# Substitutions in a nanobody modelled against DinB

The target was the damage-inducible protein DinB from Spirochaetota.

Target sequence: MKLVLQRLAEYNDQAATAMLNIIAAAPADLASQDVGVYFKSIDGITEHMAWAIALWLQRYASFGSYACLAGQAIISADLQALRATIKGDRAKTIALLRETGALLSRFVAELPESEFERRVRYRSTNGQELERTLWHTIFQVLNHGTHHRGEISAILDQHGIANDFNSFVSYVS

Starting nanobody, numbered sequentially along the chain: QVQLQESGGGLVQPGGSLRLSCAASGSTFSDYTMGWYRQPPGKQREWVATINTRGRTFYADSVKGRFAISRDNAKNTVYLQMNDLKPEDTAVYYCNAGTKRERSWGQGTQVTVSS

Here is the predicted structure of the unmutated complex.
């Protein structure tokens, strides 16, 4: 179980990095254009992706004492203020997604095997108290990353912008 | 690889119109998403308009309502109809063809909007 999630976290970080290199090179007005999807634009989707990982990292830090998370500025950040800070700021959004993706990958790599089946409790964004198995939440945040990279790839395809970052097997040997 | 040649640029007064053409050769044109980009003097290349393989169009906010992109797959040609031209539309206009795996550029055609 750990090895699978560790490889998936490495993929999530590396595929997001490849995607972000393409986004950083794309024309700003193309990346910000509302194309009729839920998060509106490439920029909107990227903002959501970065915020979602930041939220989960804060939850993970609340579940135990994990050295790689301790002292990281993202763990104590006000998430509402963070969302406002990155909104409309592609450079800050890219930096946040790179930071959180890398930190998530470290967290999964350093998480002891015995922790993956542990029951954890947290509050949902609408205030409901939830209890989950830890590895289910790790899979959810990684799967969420894959989902949104697929949306961005489809938008890039609409503009004929070459992209090839959604192949898991290309990142594992 | 597709090869692209733009034409139709020139000098025009503000409020005037121009129609750019881009002829494609060397590949199956209907497989390419086509676009127009422009590089104003001293500025970076910016996106203007896109038409995908299914004919859906997208426009930069600065040109929406004034420019129209179209394609004729039988003639392997993409067009940019530019109306109500403004001095800030002055640029070298580049045709672009792209797929998931590759992008190709034309050499550009100069558009100058000046009174």
């Amino acid at each position: 179980m750990k090895l699978v999630l560790q490889r998936l976290a490495e993929y999530n970080d590396q595929a997001a990095t490849a995607m972000l290199n393409i986004i950083a090179a794309a024309p700003a007005d193309l990346a910000s254009q509302d194309v009729g999807v839920y998060f509106k634009s490439i920029d909107g989707i990227t903002e959501h992706m970065a915020w979602a990982i930041a939220l989960w990292l804060q939850r993970y830090a609340s579940f135990g004492s994990y050295a790689c998370l301790a002292g990281q500025a993202i763990i104590s950040a006000d998430l509402q203020a963070l969302r406002a800070t990155i909104k409309g700021d592609r450079a800050k959004t890219i930096a946040l997604l790179r930071e959180t993706g890398a930190l998530l990958s470290r967290f999964v790599a350093e998480l002891p095997e015995s922790e993956f089946e542990r029951r954890v409790r947290y509050r949902s964004t609408n205030g409901q108290e939830l209890e989950r198995t830890l590895w289910h939440t790790i899979f959810q945040v990684l799967n969420h990353g894959t989902h949104h990279r697929g949306e961005i790839s489809a938008i890039l395809d609409q503009h004929g912008i070459a992209n090839d970052f959604n192949s898991f097997v290309s990142y594992v040997s | 690889q597709v090869q692209l040649q733009e034409s139709g640029g020139g000098l025009v007064q503000p409020g005037g119109s121009l129609r750019l053409s881009c002829a494609a050769s060397g590949s199956t044109f209907s497989d390419y998403t086509m676009g127009w980009y422009r590089q104003p003097p001293g500025k970076q290349r910016e996106w203007v308009a896109t038409i995908n393989t299914r004919g859906r169009t997208f426009y930069a906010d600065s040109v929406k309502g004034r420019f129209a992109i179209s394609r004729d797959n039988a003639k392997n040609t993409v067009y940019l109809q530019m109306n109500d031209l403004k001095p800030e539309d002055t640029a070298v206009y580049y045709c672009n063809a792209g797929t998931k795996r590759e992008r190709s550029w034309g050499q550009g055609t100069q558009v100058t909007v000046s009174s």

All structures and effects on binding reported here came from computation rather than experiment.

## Round 1: R101->W and R103->I

In the binder's CDR3, R101 grazed target A162, while R103 hydrogen-bonded to the backbone of target G160 and packed against I161. Relative to the starting design, R101->W with R103->I seemed to disfavor complex formation in the model. No reliable pose emerged, and the loss could not be assigned to either substitution. Both were discarded.

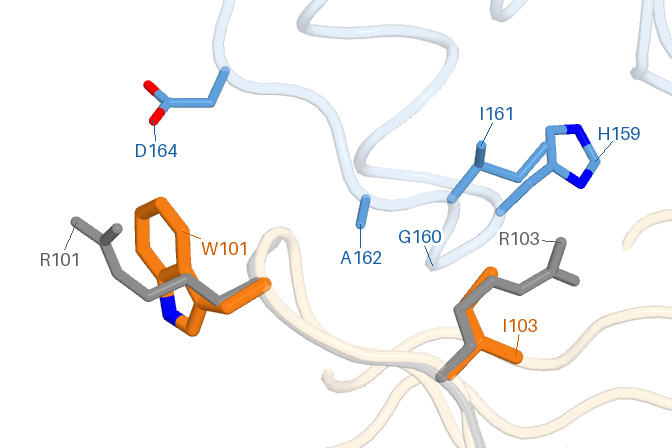
R101->W and R103->I overlaid on the earlier pose near target H159 to A162 and D164, with old side chains gray, new ones orange and target residues blue. In every panel, a dashed line is a polar contact in that particular model; a bond that most other predictions lack is treated as absent in the text.

## Round 2: N96->Q and R101->Y

N96, also in CDR3, had no steady target contact, and R101 lay just within reach of target A162. Together, N96->Q and R101->Y were predicted to enhance affinity, and this variant became the working design. Q96 hydrogen-bonded to the backbone of target G160, whereas Y101 still only brushed A162. Glutamine's extra methylene plausibly brought its amide within range, although neither substitution was tested alone.

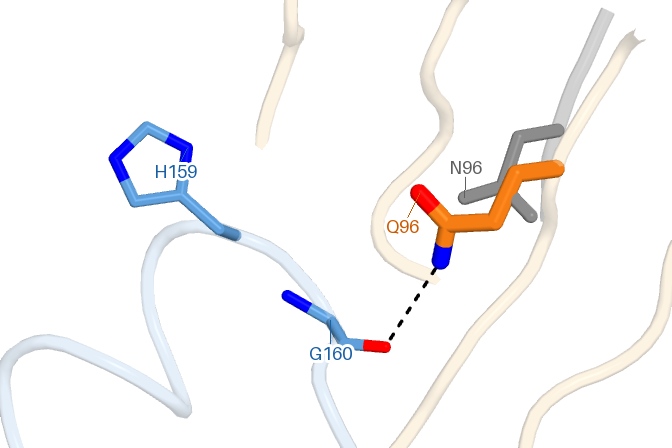
N96->Q beside target H159 and G160.

## Round 3: R103->H

In the working design, binder R103 rested against target I161. The R103->H mutant was expected to bind far less avidly and was dropped. H103 packed against target I161 and A162 and hydrogen-bonded to the A162 backbone, so the contacts did not explain the decline.

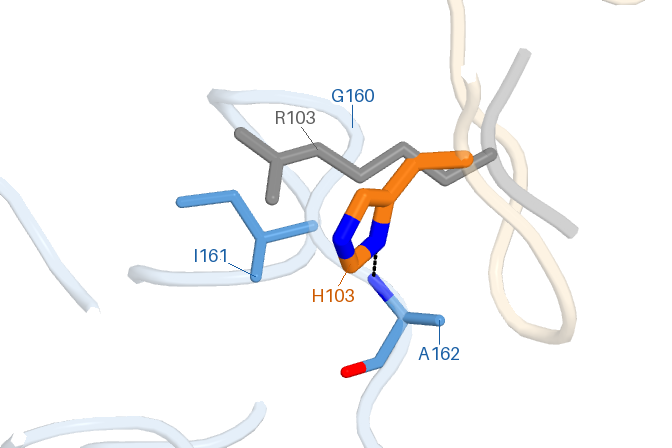
R103->H with target G160, I161 and A162.

## Round 4: T99->L

T99 in CDR3 made only glancing contact with the target's G160 to A162 loop. The prediction placed T99->L far below the working design, which was retained. The variant could not be docked with confidence. Threonine's compact shape may have supported the CDR3 conformation in a way leucine could not.

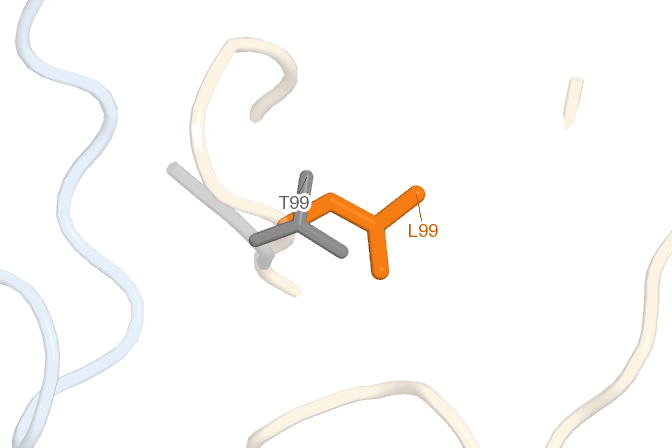
T99->L, with no target residue near enough to be drawn.

## Round 5: T50->D and Y59->W

In CDR2, T50 hydrogen-bonded to and packed against target H159, and the backbone of Y59 bonded to target Q33. Modelled together, T50->D and Y59->W seemed to leave complex formation essentially unaffected, and neither was adopted. Those contacts all persisted, and binder Y101 gained packing against target D164. Aspartate presumably supplied a substitute polar partner for histidine, while a backbone bond would depend little on the side chain.

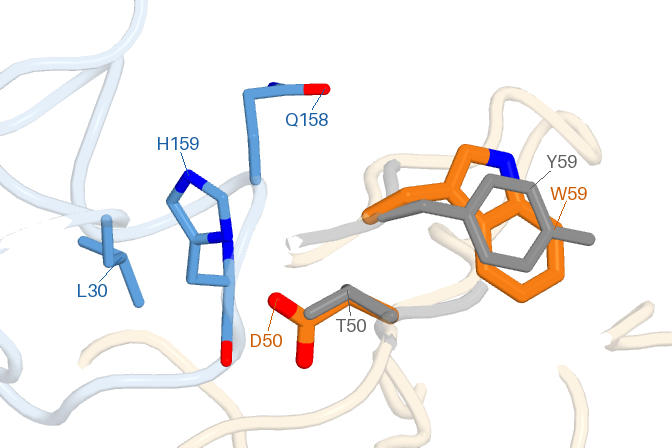
T50->D and Y59->W with target L30, Q158 and H159.

## Round 6: G98->S

G98 in CDR3 lay at the edge of contact with target G160. Compared with the working design, G98->S was predicted to reduce affinity sharply and was rejected. No dependable pose was found. Even a small side chain may have crowded the target loop or restricted a backbone shape that glycine allowed.

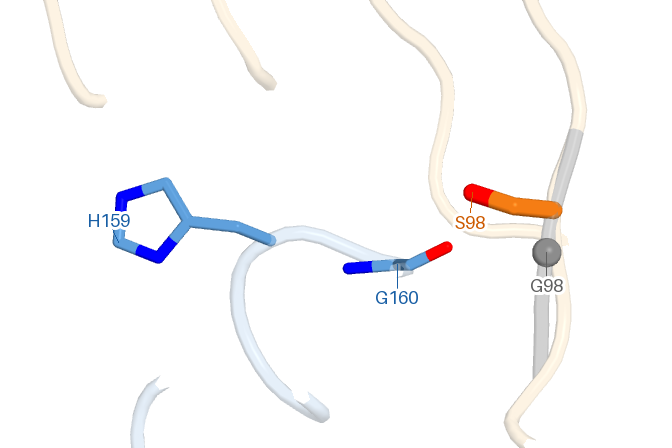
G98->S near target H159 and G160.

## Round 7: R103->L

Binder R103, which packed against target I161, was replaced with leucine. The mutant was expected to bind about as well as the working design, which stayed in place. The pose differed, however: L103 packed against target I22, A162 and D164, and its backbone bonded to D164. The tie therefore did not show that leucine could fill arginine's role in the original pose.

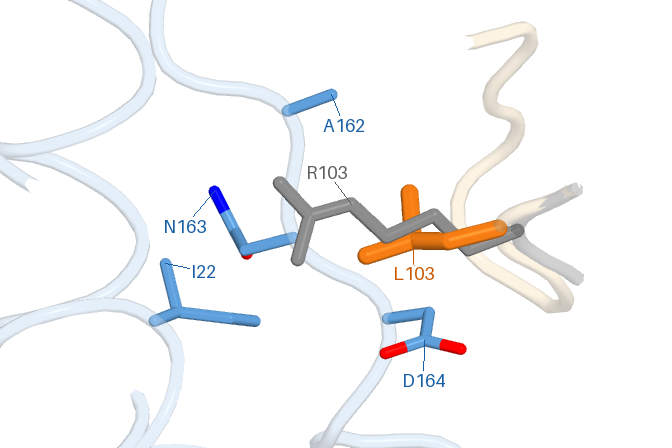
R103->L, with the old binder overlaid on the new pose, beside target I22, A162, N163 and D164.

## Round 8: K100->Q

K100 in CDR3 formed a salt bridge with target D157, hydrogen bonds to S153 and N163, and a backbone-to-backbone bond with N163. K100->Q fell far below the working design in predicted binding and was not kept. It yielded no trustworthy pose. Neutral glutamine could not form the salt bridge, suggesting that positive charge helped anchor CDR3.

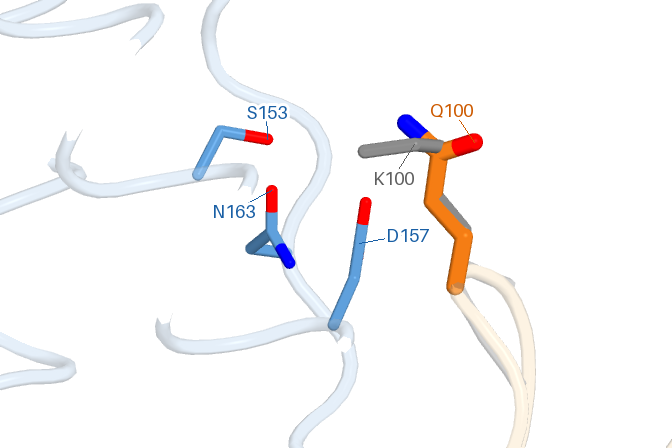
K100->Q with target S153, D157 and N163.

## Round 9: T33->A

T33 in CDR1 packed against target H159 and G160. T33->A seemed to favor complex formation in the model and was carried into the working design. A33 touched only H159, but binder N52 gained packing against target Q158, binder K100 packed against target D157, and binder Q96 added a bond to the target H159 backbone. Framework Y37 lost its contact with target P27. The smaller side chain probably let the neighboring binder residues settle closer.

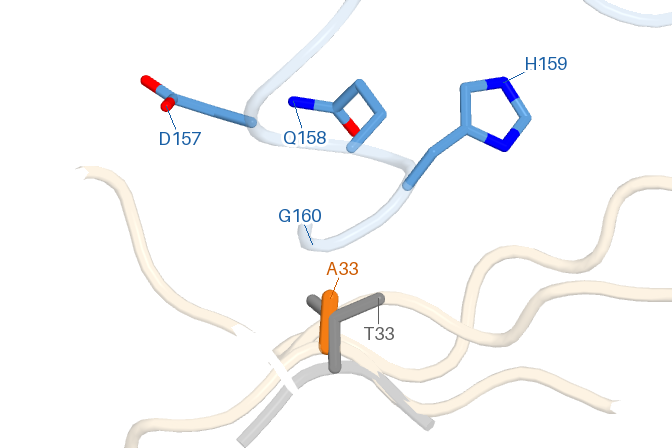
T33->A alongside target D157 to G160.

## Round 10: Y101->N

Binder Y101 now packed against target D164. Compared with the updated working design, Y101->N was predicted to reduce affinity and was set aside. N101 merely brushed target A162, and binder K100 lost its packing against target D157. The small amide may have offered too little surface to steady this part of CDR3.

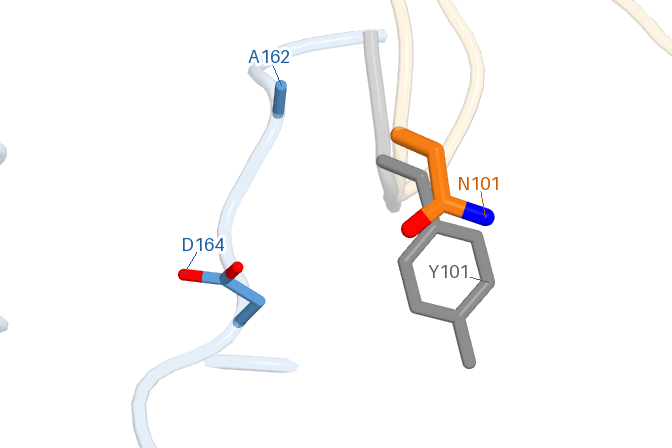
Y101->N near target A162 and D164.

## Round 11: Q96->F

Binder Q96 hydrogen-bonded to the backbone of target H159 and G160. The Q96->F mutant was expected to bind much less avidly, so glutamine was retained. F96 scarcely reached H159, and binder Y101 lost target D164, although binder Y37 regained target P27. A phenyl ring could not replace the amide's hydrogen bonds, which likely accounted for much of the loss.

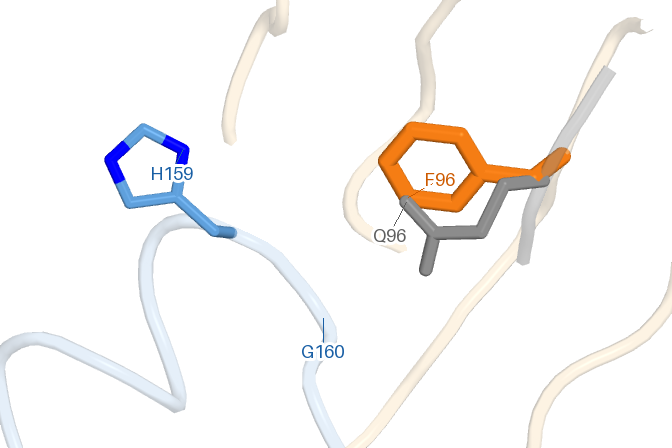
Q96->F beside target H159 and G160.

## Round 12: N52->S and G98->N

N52 in CDR2 bonded to and packed against target Q158, while binder G98 skimmed target G160. The calculation put N52->S with G98->N far below the working design, and both were abandoned. The pose was uncertain. Serine may have been too short to reach Q158, but round 6 suggested that losing the glycine could have sufficed.

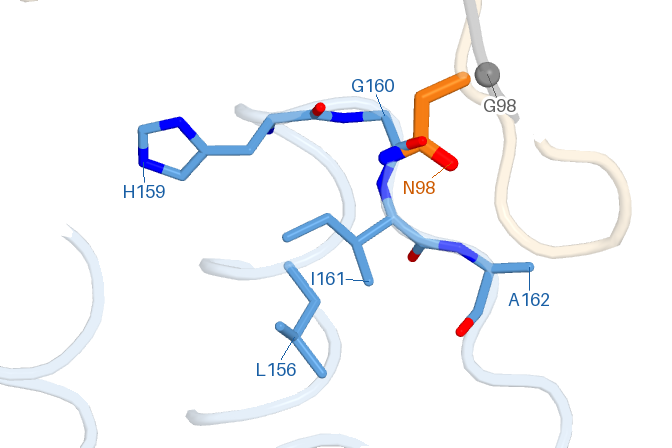
G98->N overlaid on the earlier pose near target L156 and H159 to A162.

## Round 13: R103->V

Binder R103 still lay against target I161. R103->V seemed to disfavor the modelled complex and was not adopted. V103 only grazed target G160, and binder Q96 lost its bond to the target H159 backbone, while binder Y37 recovered target P27. Valine was probably too short to reach I161, although the histidine result showed that reaching it was not enough.

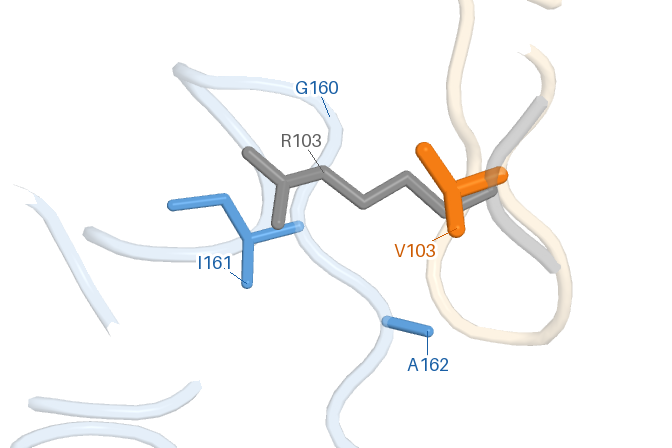
R103->V with target G160, I161 and A162.

## Round 14: T99->I and Y101->W

Binder T99 lightly touched target G160 to A162, and binder Y101 packed against target D164. Combined, T99->I and Y101->W were predicted to reduce affinity greatly, leaving the working design unchanged. Both new residues only brushed target A162. Binder Q96 lost its bond to target H159, and binder K100 its packing against target D157. The added bulk may have displaced CDR3, though the separate effects were unresolved.

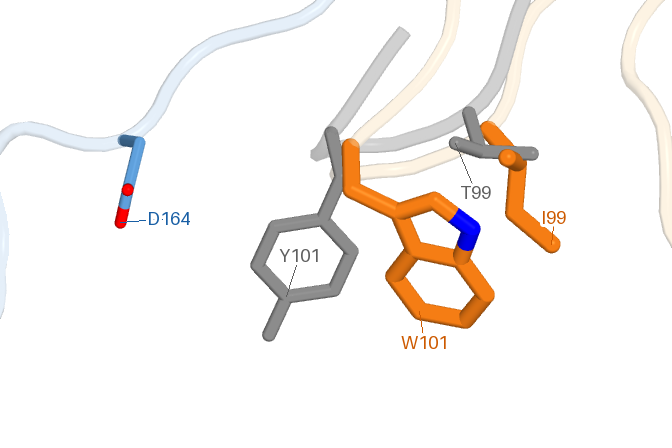
T99->I and Y101->W near target D164.

## Round 15: K100->R

Binder K100 engaged target S153, D157 and N163 through its polar network and packed against the latter two. The K100->R mutant was expected to bind much as the working design did, and lysine was kept. R100 preserved everything except the side-chain hydrogen bond to N163. Together with round 8, this suggested that a long, positive side chain mattered more than its exact identity.

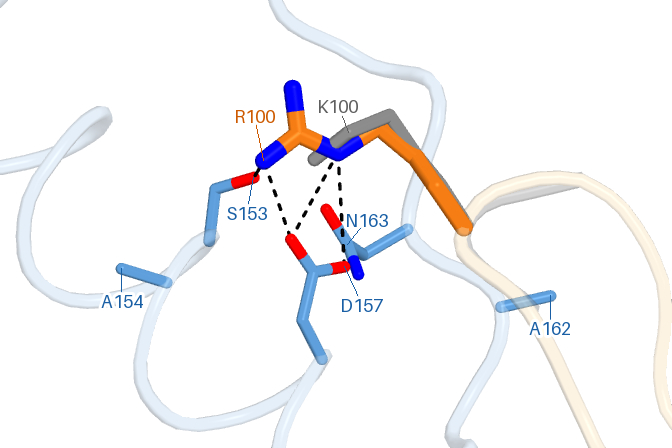
K100->R among target S153, A154, D157, A162 and N163.

## Round 16: Y101->P

Binder Y101, resting on target D164, was changed to proline. Predicted binding placed Y101->P far below the working design, and it was discarded. No convincing pose was obtained. Proline removed the aromatic surface and may also have distorted the backbone next to the binder's K100 anchor.

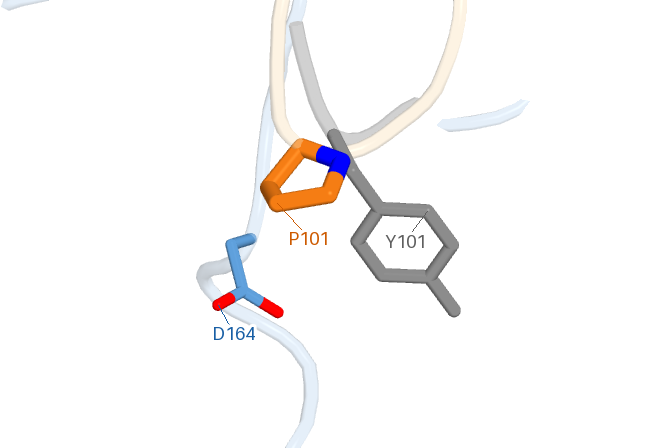
Y101->P beside target D164.

## Round 17: T50->I and G98->E

Binder T50 bonded to and packed against target H159, and binder G98 sat at the margin of target G160. In the model, T50->I with G98->E seemed to disfavor complex formation strongly, and neither was carried forward. The variant lacked a reliable pose. Isoleucine offered no side-chain hydrogen bond, but the loss of glycine again prevented a separate judgment on position 50.

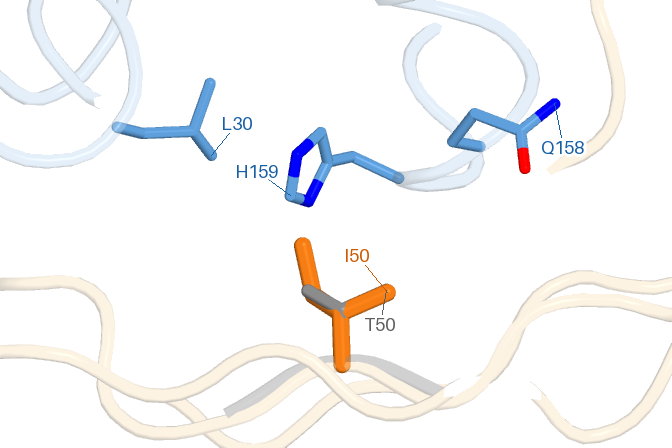
T50->I overlaid on the earlier pose with target L30, Q158 and H159.

## Round 18: Y59->L and Y101->H

Binder Y59 bonded through its backbone to target Q33, and binder Y101 packed against target D164. Y59->L with Y101->H was predicted to roughly preserve affinity, and the working design stood. L59 kept the backbone bond, while H101 only brushed target A162 and D164. Histidine's ring may have partly stood in for tyrosine, although it was not tested alone.

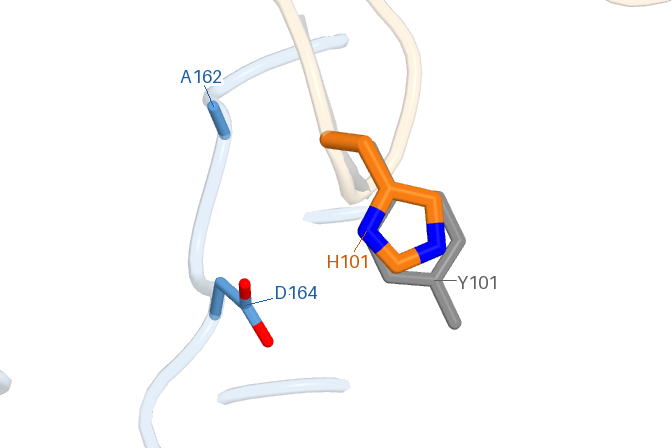
Y101->H near target A162 and D164.

## The best design

The best design was that of round 9, carrying T33->A, N96->Q and R101->Y. It was predicted to bind far better than the starting nanobody, with moderate confidence in the modelled interface.

Final sequence: QVQLQESGGGLVQPGGSLRLSCAASGSTFSDYAMGWYRQPPGKQREWVATINTRGRTFYADSVKGRFAISRDNAKNTVYLQMNDLKPEDTAVYYCQAGTKYERSWGQGTQVTVSS

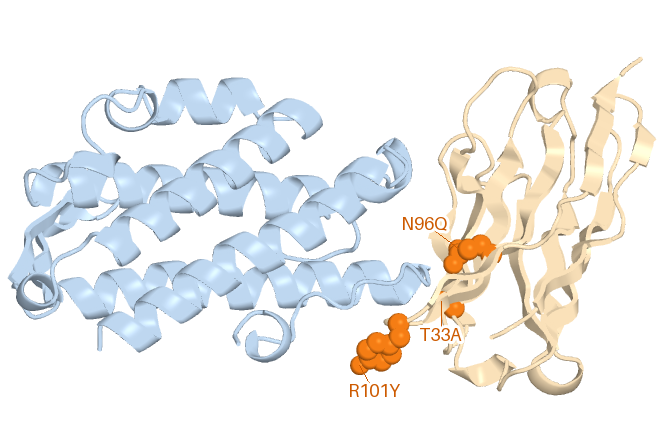
The final complex, with the target pale blue, the binder pale orange and side chains that differ from the start shown as orange spheres.

## What the predictions favored against DinB

The interface centered on target D157 to D164, where a helix gave way to a loop. The predictions favored lysine or arginine at binder position 100, opposite target D157, and glutamine at 96 to bond with the backbone of target H159 and G160. Nearby, they favored a small alanine at binder position 33 and glycine at 98. Threonine at 99, tyrosine at 101 and arginine at 103 were not bettered, though histidine at 101 was tolerated in a paired substitution.

Binder T50 and N52 supplied polar partners for target H159 and Q158, and position 59 accepted different side chains while bonding through its backbone. Framework W47 covered target P27, D29, L30, Q33 and H159, and binder F58 packed against target V35, Q158 and H159, but neither aromatic was varied.

The predictions argued against losing the charge at binder position 100, replacing the amide at 96 with a phenyl ring, adding a side chain at 98 or enlarging 99. They also disfavored asparagine or proline at 101 and histidine or valine at 103.